A serine at the start of a helix is the most distinctive residue of this site on the target, an acyl carrier protein from an unclassified Streptomyces. In this protein family, that conserved serine bears the phosphopantetheine arm that holds growing acyl chains.

Target sequence: MDPIFSTVVTCLHKVLAREVPIEPETSIISDLGLDSLQMIELLLTVEDALQVELDFENMDMDCLESVDAFCRFVSTKG

The binder is a nanobody (VHH) with this starting sequence: QVQLVESGGGLVQVGGSLRLSCVVSGSIFAVGIVGWYRQAPGKRREMVADIDMFGKKNYAGSVKGRFTISRDNAKKTSYLQMNNVKPEDTGVYYCRLLFRSVYWGQGTQVTVSS

Backbone model:
């Protein structure tokens, strides 16, 4: 459906090394439990998959409250 | 590309305080794990403190309660506040940034004297 959403889900599955169900409202931190090293891997994997430079300086931690919010952060760059 | 520049080192008396700064060139500062490591003559480089993007701080047992790490993302700067310094704190202090690769600064000398 949304190519950014599907790409982010693929990146999340790769970082988690498992294919858990992921919904737009799924929290990256509280539901998926990524630690800081996994978060770094996710950010790099997304940059590589979408061939974009993410705006880390303006990354609000609120964007990690849901996959949908993270996708919106990702879509503002690129 | 990414460069780390430490400052604030120097001579400090036992029991005194010193604040180290590490300025990072690059946007990855905000999401990387920023840390301070030190190396005394004849010893291996050891972790002193680090802080991740979530603000979680870790300290070596030998400095816990005396040192405080912080970060200011707007200034791309990490600080190491060293209080109640001891002779064993003497060494070269290196800033470290982890974001896919490990980046090191050139180091700043801290010498604790009585």
């Amino acid at each position: 459906m949304d190519p950014i959403f599907s790409t982010v889900v693929t990146c999340l599955h790769k970082v988690l090394a498992r294919e858990v169900p992921i919904e737009p409202e799924t929290s990256i931190i509280s539901d998926l439990g990524l630690d800081s090293l996994q978060m770094i891997e996710l950010l790099l994997t997304v940059e590589d998959a979408l061939q974009v430079e993410l705006d880390f300086e303006n990354m609000d931690m609120d964007c990690l409250e849901s996959v949908d919010a993270f996708c919106r952060f990702v879509s503002t760059k690129g | 590309q990414v460069q780390l520049v430490e400052s604030g080192g120097g001579l400090v008396q036992v029991g005194g305080s010193l604040r180290l700064s590490c300025v990072v060139s690059g946007s990855i500062f905000a999401v990387g794990i920023v840390g301070w490591y030190r190396q005394a003559p004849g010893k291996r480089r050891e972790m002193v403190a680090d802080i991740d993007m979530f603000g979680k701080k870790n300290y070596a047992g030998s400095v816990k309660g005396r040192f405080t790490i912080s970060r200011d993302n707007a200034k791309k700067t990490s600080y190491l506040q060293m209080n109640n310094v001891k002779p064993e704190d003497t060494g070269v202090y290196y800033c470290r940034l982890l974001f896919r690769s490990v980046y090191w600064g050139q180091g700043t000398q801290v010498t604790v004297s009585s």

All structures here are models, and every effect on binding is computed from them rather than measured. Residues are numbered sequentially along each chain, not by an antibody scheme.

The serine, target S36, leads into a hydrophobic helical face made of L37, M39, I40, L43 and L44, with the acidic E47 further along. Target F56, E57 and M59 lie in a neighbouring loop, and I29, M61 and L64 complete the site. In the starting nanobody, CDR1 touches both the helix and the loop, CDR2 sits around target S36 and M39, and CDR3 reaches target I40, L44 and F56. Each round tests a mutation against the baseline, the best design up to that point.

Round 1 makes A30G in CDR1, and predicted binding is unchanged. The alanine only grazes target F56, and the glycine has no consistent contact, so the methyl group appears to contribute little. The starting design remains the baseline.

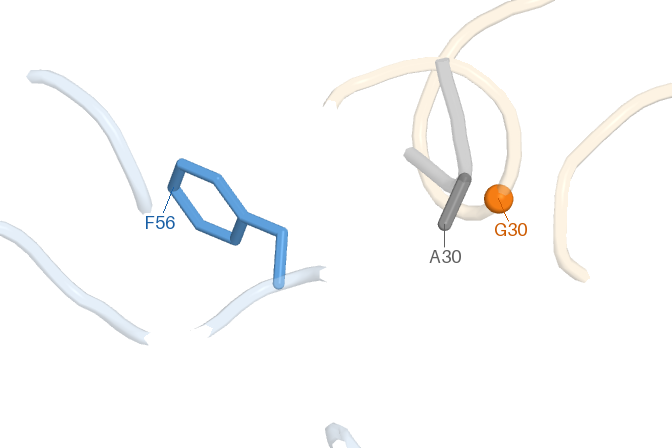
Binder mutation A30G, with the old side chain in gray, the new residue in orange and target F56 in blue. Throughout, dashed lines are the polar contacts of just the one model drawn; only those that persist from model to model count as bonds in the text.

In round 2, S27Y in CDR1 ranks about level with the baseline. The serine rests against target E57, whereas the tyrosine lies against target F56. Exchanging one contact for the other seems to bring no net benefit, and the mutation is not kept.

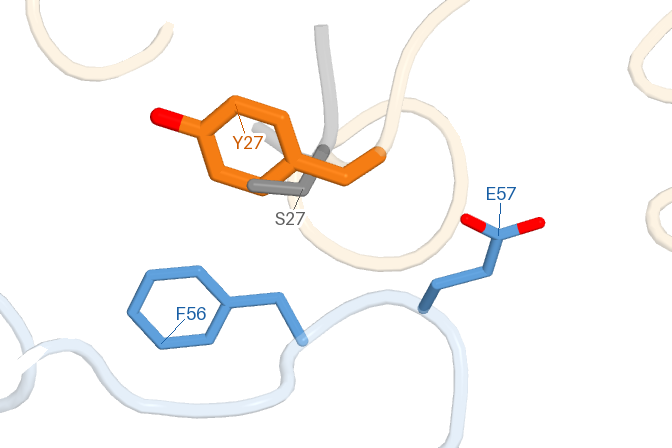
Binder mutation S27Y beside target F56 and E57.

Round 3 introduces G32A in CDR1, and the design ranks better. Neither glycine nor alanine touches the target consistently, but binder D52 in CDR2 gains a hydrogen bond to target S36. Alanine allows fewer backbone conformations than glycine, so it may help indirectly by steadying the binding loops. G32A enters the baseline.

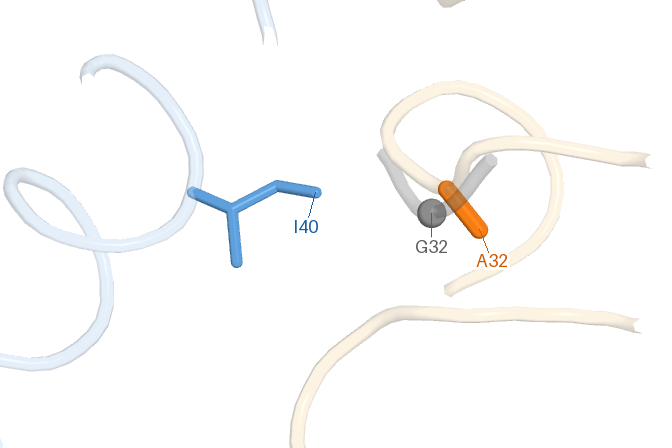
Binder mutation G32A, shown with target I40.

With D52F in CDR2, round 4 sharply reduces predicted binding. The aspartate sits against target S36 and hydrogen bonds to it, while the phenylalanine variant cannot be placed reliably on the target. A phenyl ring cannot replace that bond and is probably too bulky for the spot. The baseline keeps D52.

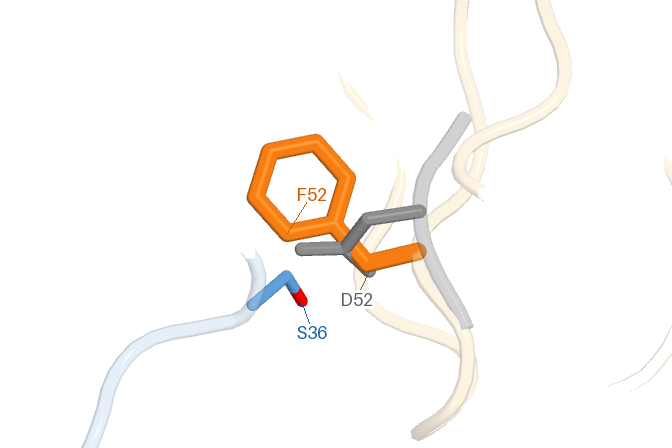
Binder mutation D52F with target S36.

The V31L variant of round 5, altered in CDR1, is predicted to bind more weakly. Leucine keeps the valine's contacts with target L43 and F56 and also reaches M59 and M61. Meanwhile, binder F54 leaves target M39 and meets D35. The longer side chain may push CDR2 off a hydrophobic partner, which would outweigh its own wider reach. Valine stays.

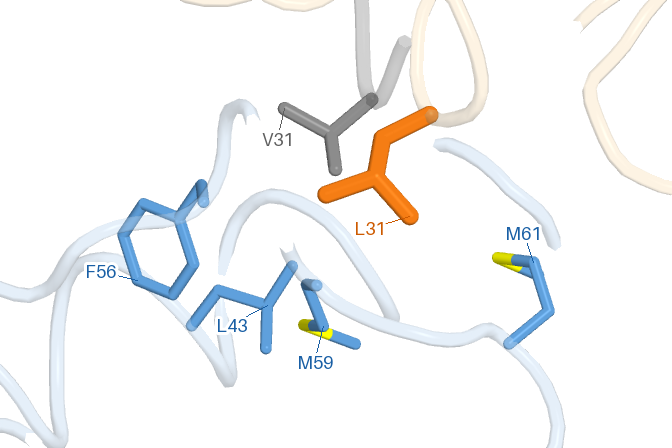
Binder mutation V31L among target L43, F56, M59 and M61.

Round 6 tests R100I in CDR3, which ranks far worse. In the baseline, the arginine lies against target L44 and forms a salt bridge with E47, pairing a long aliphatic stem and a charged tip with a surface that is part oily and part acidic. The isoleucine variant yields no dependable model of the complex. Loss of both charge and reach is a plausible cause, and the mutation is dropped.

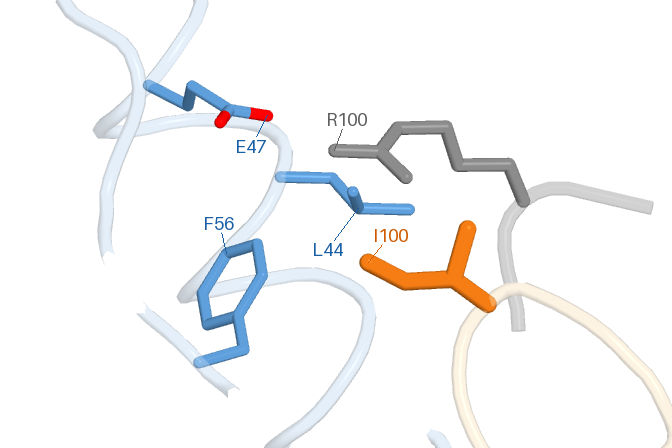
Binder mutation R100I with target L44, E47 and F56.

In round 7, F99I in CDR3 greatly reduces predicted binding. The phenylalanine spans target I40, L43 and L44 on the helix and F56 in the loop. With isoleucine, the position of the nanobody on the target becomes uncertain. A smaller, branched side chain probably cannot cover this broad hydrophobic patch, and F99 is retained.

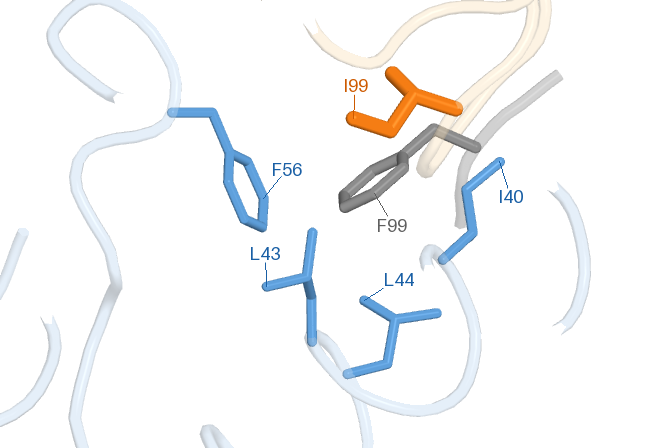
Binder mutation F99I with target I40, L43, L44 and F56.

Round 8 places S27F in CDR1, and the variant ranks worse. In the current baseline, binder position 27 makes a backbone-to-backbone hydrogen bond with target E57, and this bond persists with phenylalanine. The contacts do not explain the decline. Serine stays.

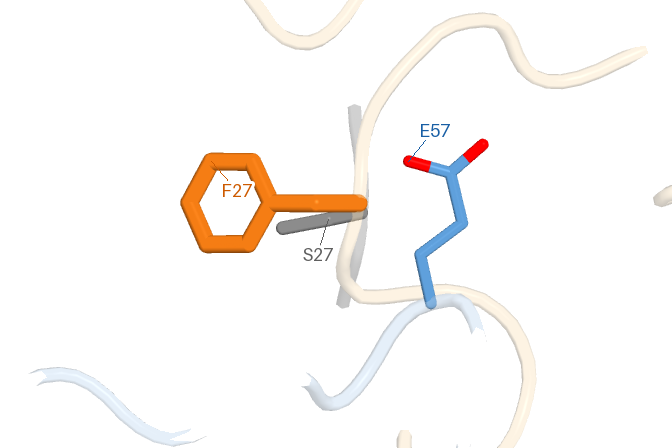
Binder mutation S27F beside target E57.

I28T in CDR1, the mutation of round 9, improves predicted binding. The isoleucine only brushes target F56, whereas the threonine settles against both F56 and E57. The backbones of binder F29 and A30 now hydrogen bond to target E57, and A30 also rests against it. In exchange, binder framework residue K76 loses its salt bridge to that glutamate, and binder F54 loses contact with target S36. The smaller, more polar threonine may let CDR1 fit around the glutamate, an arrangement apparently worth more than the salt bridge. The baseline becomes I28T/G32A.

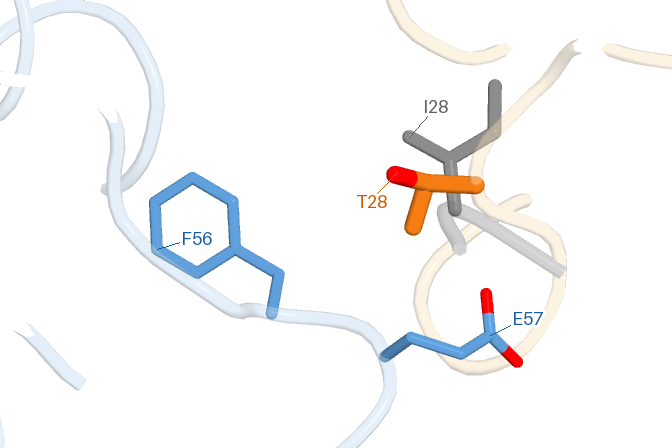
Binder mutation I28T beside target F56 and E57.

Round 10 makes I33L in CDR1 and leaves predicted binding essentially unchanged. Isoleucine lies against target S36, L37 and I40, while leucine only skims L37 and I40. The looser contact has no evident cost, which suggests some tolerance for an aliphatic residue of the same size. The baseline keeps I33.

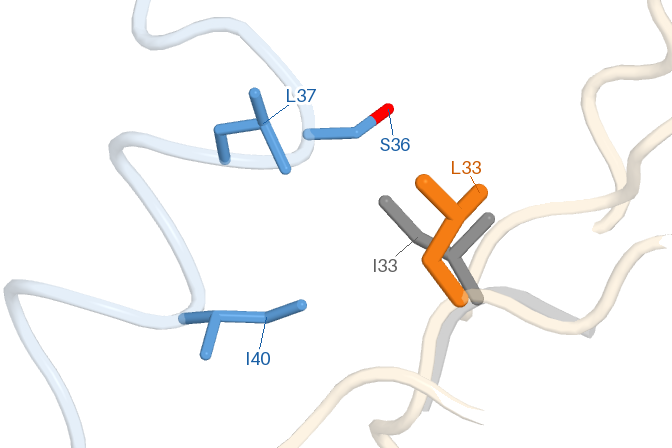
Binder mutation I33L with target S36, L37 and I40.

At the same position, I33Y in round 11 ranks far worse. Tyrosine holds the contacts with target S36 and L37 but loses I40, and binder F54 returns to target S36. Since leucine loosens the packing without penalty, the likelier problem is fitting a large ring with a polar tip against this helix. The mutation is discarded.

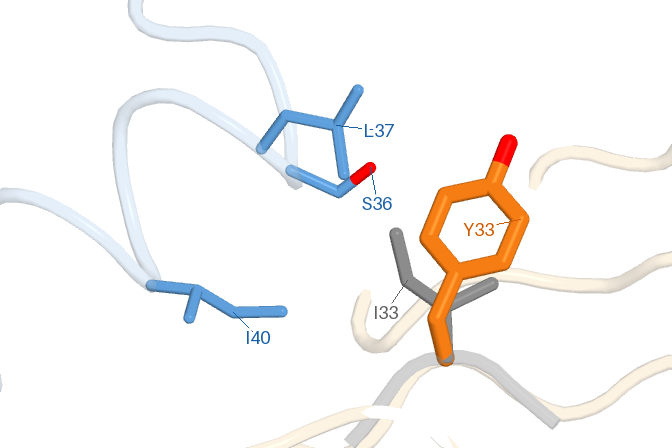
Binder mutation I33Y with target S36, L37 and I40.

Round 12 brings R100T to CDR3, and the design is predicted to bind more weakly. Threonine still touches target L44, but the salt bridge to E47 is gone. Binder F99 also loses target F56, while binder F54 picks up target S36. Together with R100I, this suggests that the position benefits from a long, positively charged side chain, although neither variant separates length from charge. Arginine stays.

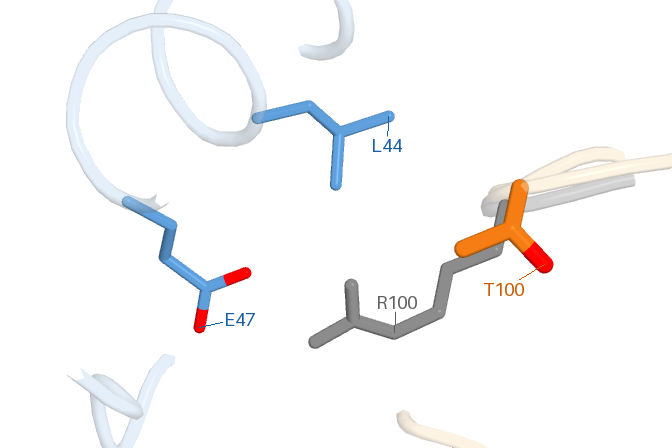
Binder mutation R100T beside target L44 and E47.

In round 13, L98G in CDR3 reduces predicted binding. The leucine rests on target L37, whereas glycine makes only a glancing contact with I40. The other loops shift too: binder I33 loses target S36, and binder F54 exchanges target L64 for S36 and M61. Removing the side chain probably leaves a gap and withdraws support from neighbouring residues. L98 is retained.

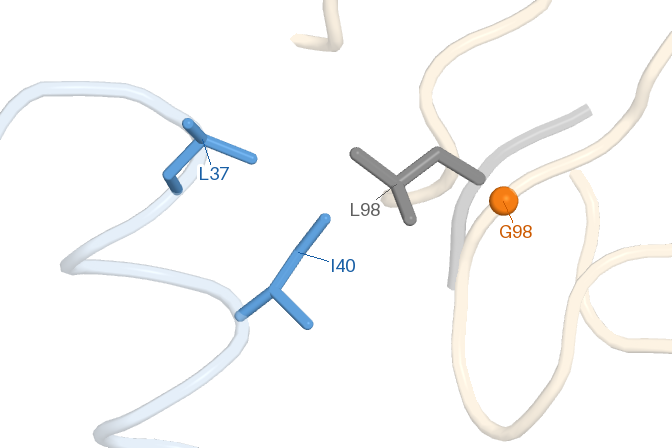
Binder mutation L98G with target L37 and I40.

The round 14 variant, F54L in CDR2, is predicted to bind more tightly. Leucine keeps the phenylalanine's contacts with target I29 and M39 and meets M61 in place of L64. Binder M53 additionally reaches target I40 and L43, and binder L98 gains target I40. A smaller side chain that is still hydrophobic may allow the surrounding residues to sit closer to the helix. The baseline becomes I28T/G32A/F54L.

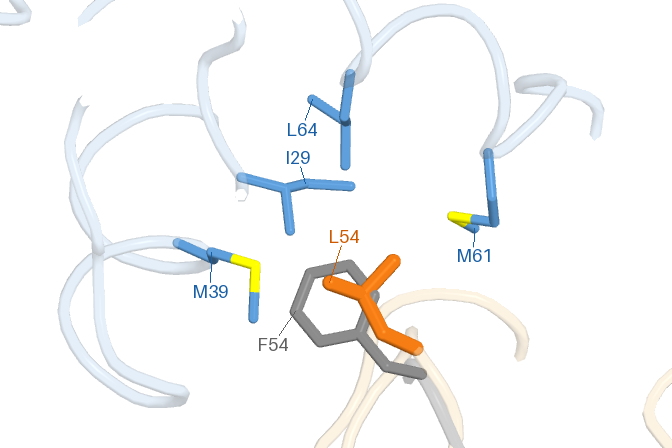
Binder mutation F54L among target I29, M39, M61 and L64.

Round 15 tests M53F in CDR2, and predicted binding is much reduced. Methionine contacts target M39, I40, L43 and M61. Phenylalanine keeps M39 and M61 but trades I40 and L43 for S36. Although binder F99 gains target L43, binder F29 and A30 lose their backbone hydrogen bonds to target E57, and A30 no longer rests against it. The rigid ring probably cannot follow the path of the flexible methionine, and the disturbance seems to spread to CDR1. M53 stays.

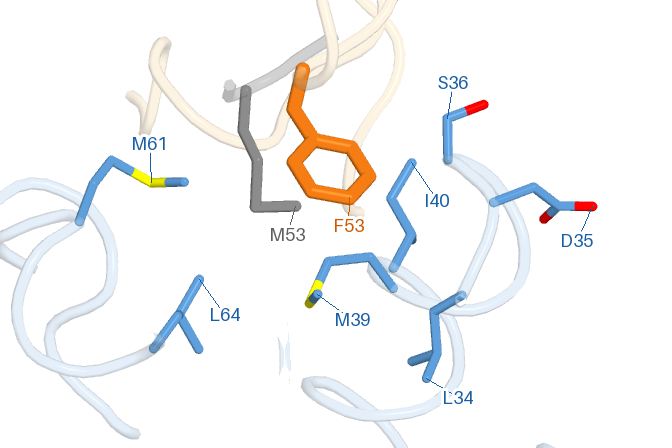
Binder mutation M53F with target residues including S36, M39, I40 and M61.

F29N, made in CDR1 in round 16, ranks far worse. The phenylalanine engages target E57 through a backbone hydrogen bond, while the asparagine has no lasting contact. Binder T28 loses its packing against target E57, binder A30 loses its hydrogen bond to it, and binder M53 comes away from target I40. The salt bridge from binder K76 to target E57 returns but does not compensate. The ring may hold CDR1 in shape, which would explain why a side-chain change undoes backbone contacts. F29 is kept.

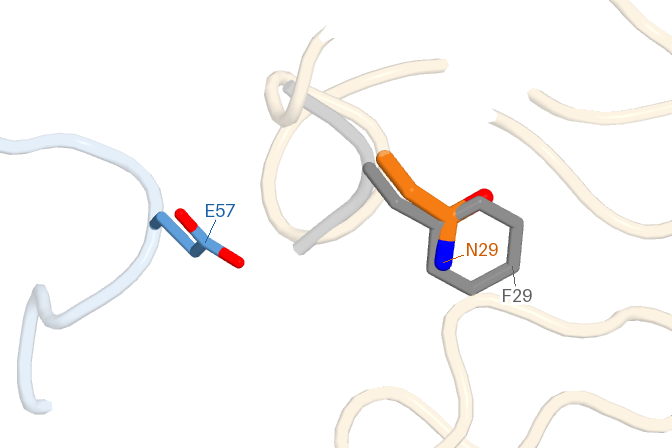
Binder mutation F29N beside target E57.

Round 17 makes V31I in CDR1, and the variant is predicted to bind far more weakly. Both residues contact target L43 and F56, so the local contacts do not account for the drop. In CDR3, however, binder L98 and F99 both lose target I40. As with V31L, extra bulk here appears to displace another loop from the helix. The mutation is not kept.

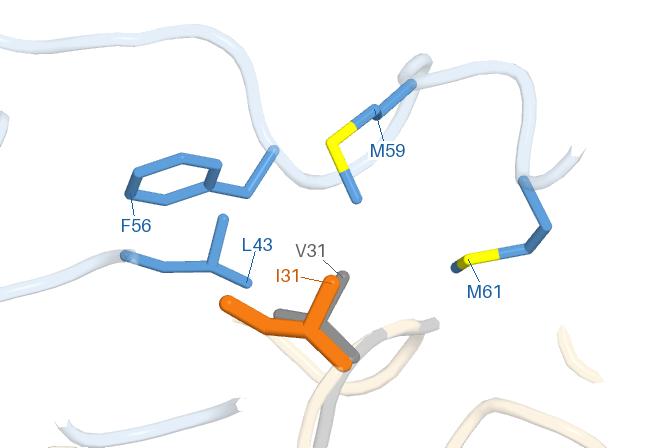
Binder mutation V31I among target L43, F56, M59 and M61.

The best design overall is I28T/G32A/F54L. It ranks far better than the starting nanobody, and its interface is modelled with confidence.

Final sequence: QVQLVESGGGLVQVGGSLRLSCVVSGSTFAVAIVGWYRQAPGKRREMVADIDMLGKKNYAGSVKGRFTISRDNAKKTSYLQMNNVKPEDTGVYYCRLLFRSVYWGQGTQVTVSS

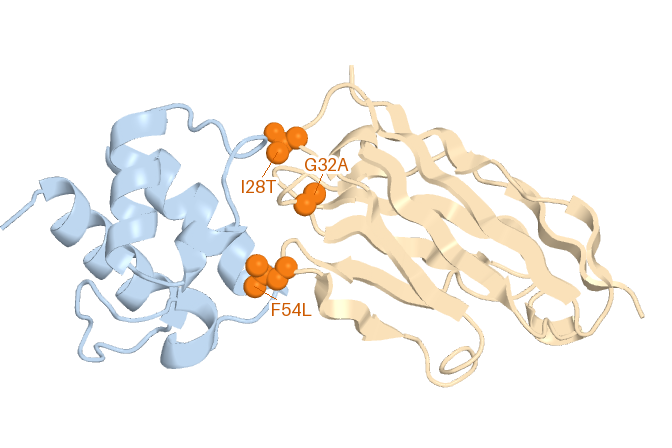
The whole final complex, with the target in pale blue, the binder in pale orange and the side chains changed by I28T/G32A/F54L as orange spheres.

Against this target, the predictions favor a closely fitted hydrophobic centre with polar contacts around its edge. On the binder, that centre uses an aromatic F99 across target I40, L44 and F56, a flexible M53 over target M39, I40, L43 and M61, and a compact V31 against target L43 and F56. Aliphatic side chains at binder positions 33 and 98 cover target L37 and I40, and leucine is preferred to phenylalanine at binder position 54.

At the edge, the models favor binder D52 for its hydrogen bond to target S36, binder R100 for its salt bridge to target E47, and a CDR1 backbone that hydrogen bonds to target E57. Binder T28 and F29 appear to support that backbone arrangement, while A32 helps without a steady contact of its own. The changes to avoid, by these predictions, are new aromatic rings at binder positions 33, 52 and 53, added bulk at 31, and smaller replacements for F29, L98, F99 or R100. An aromatic residue at position 27 is neutral at best.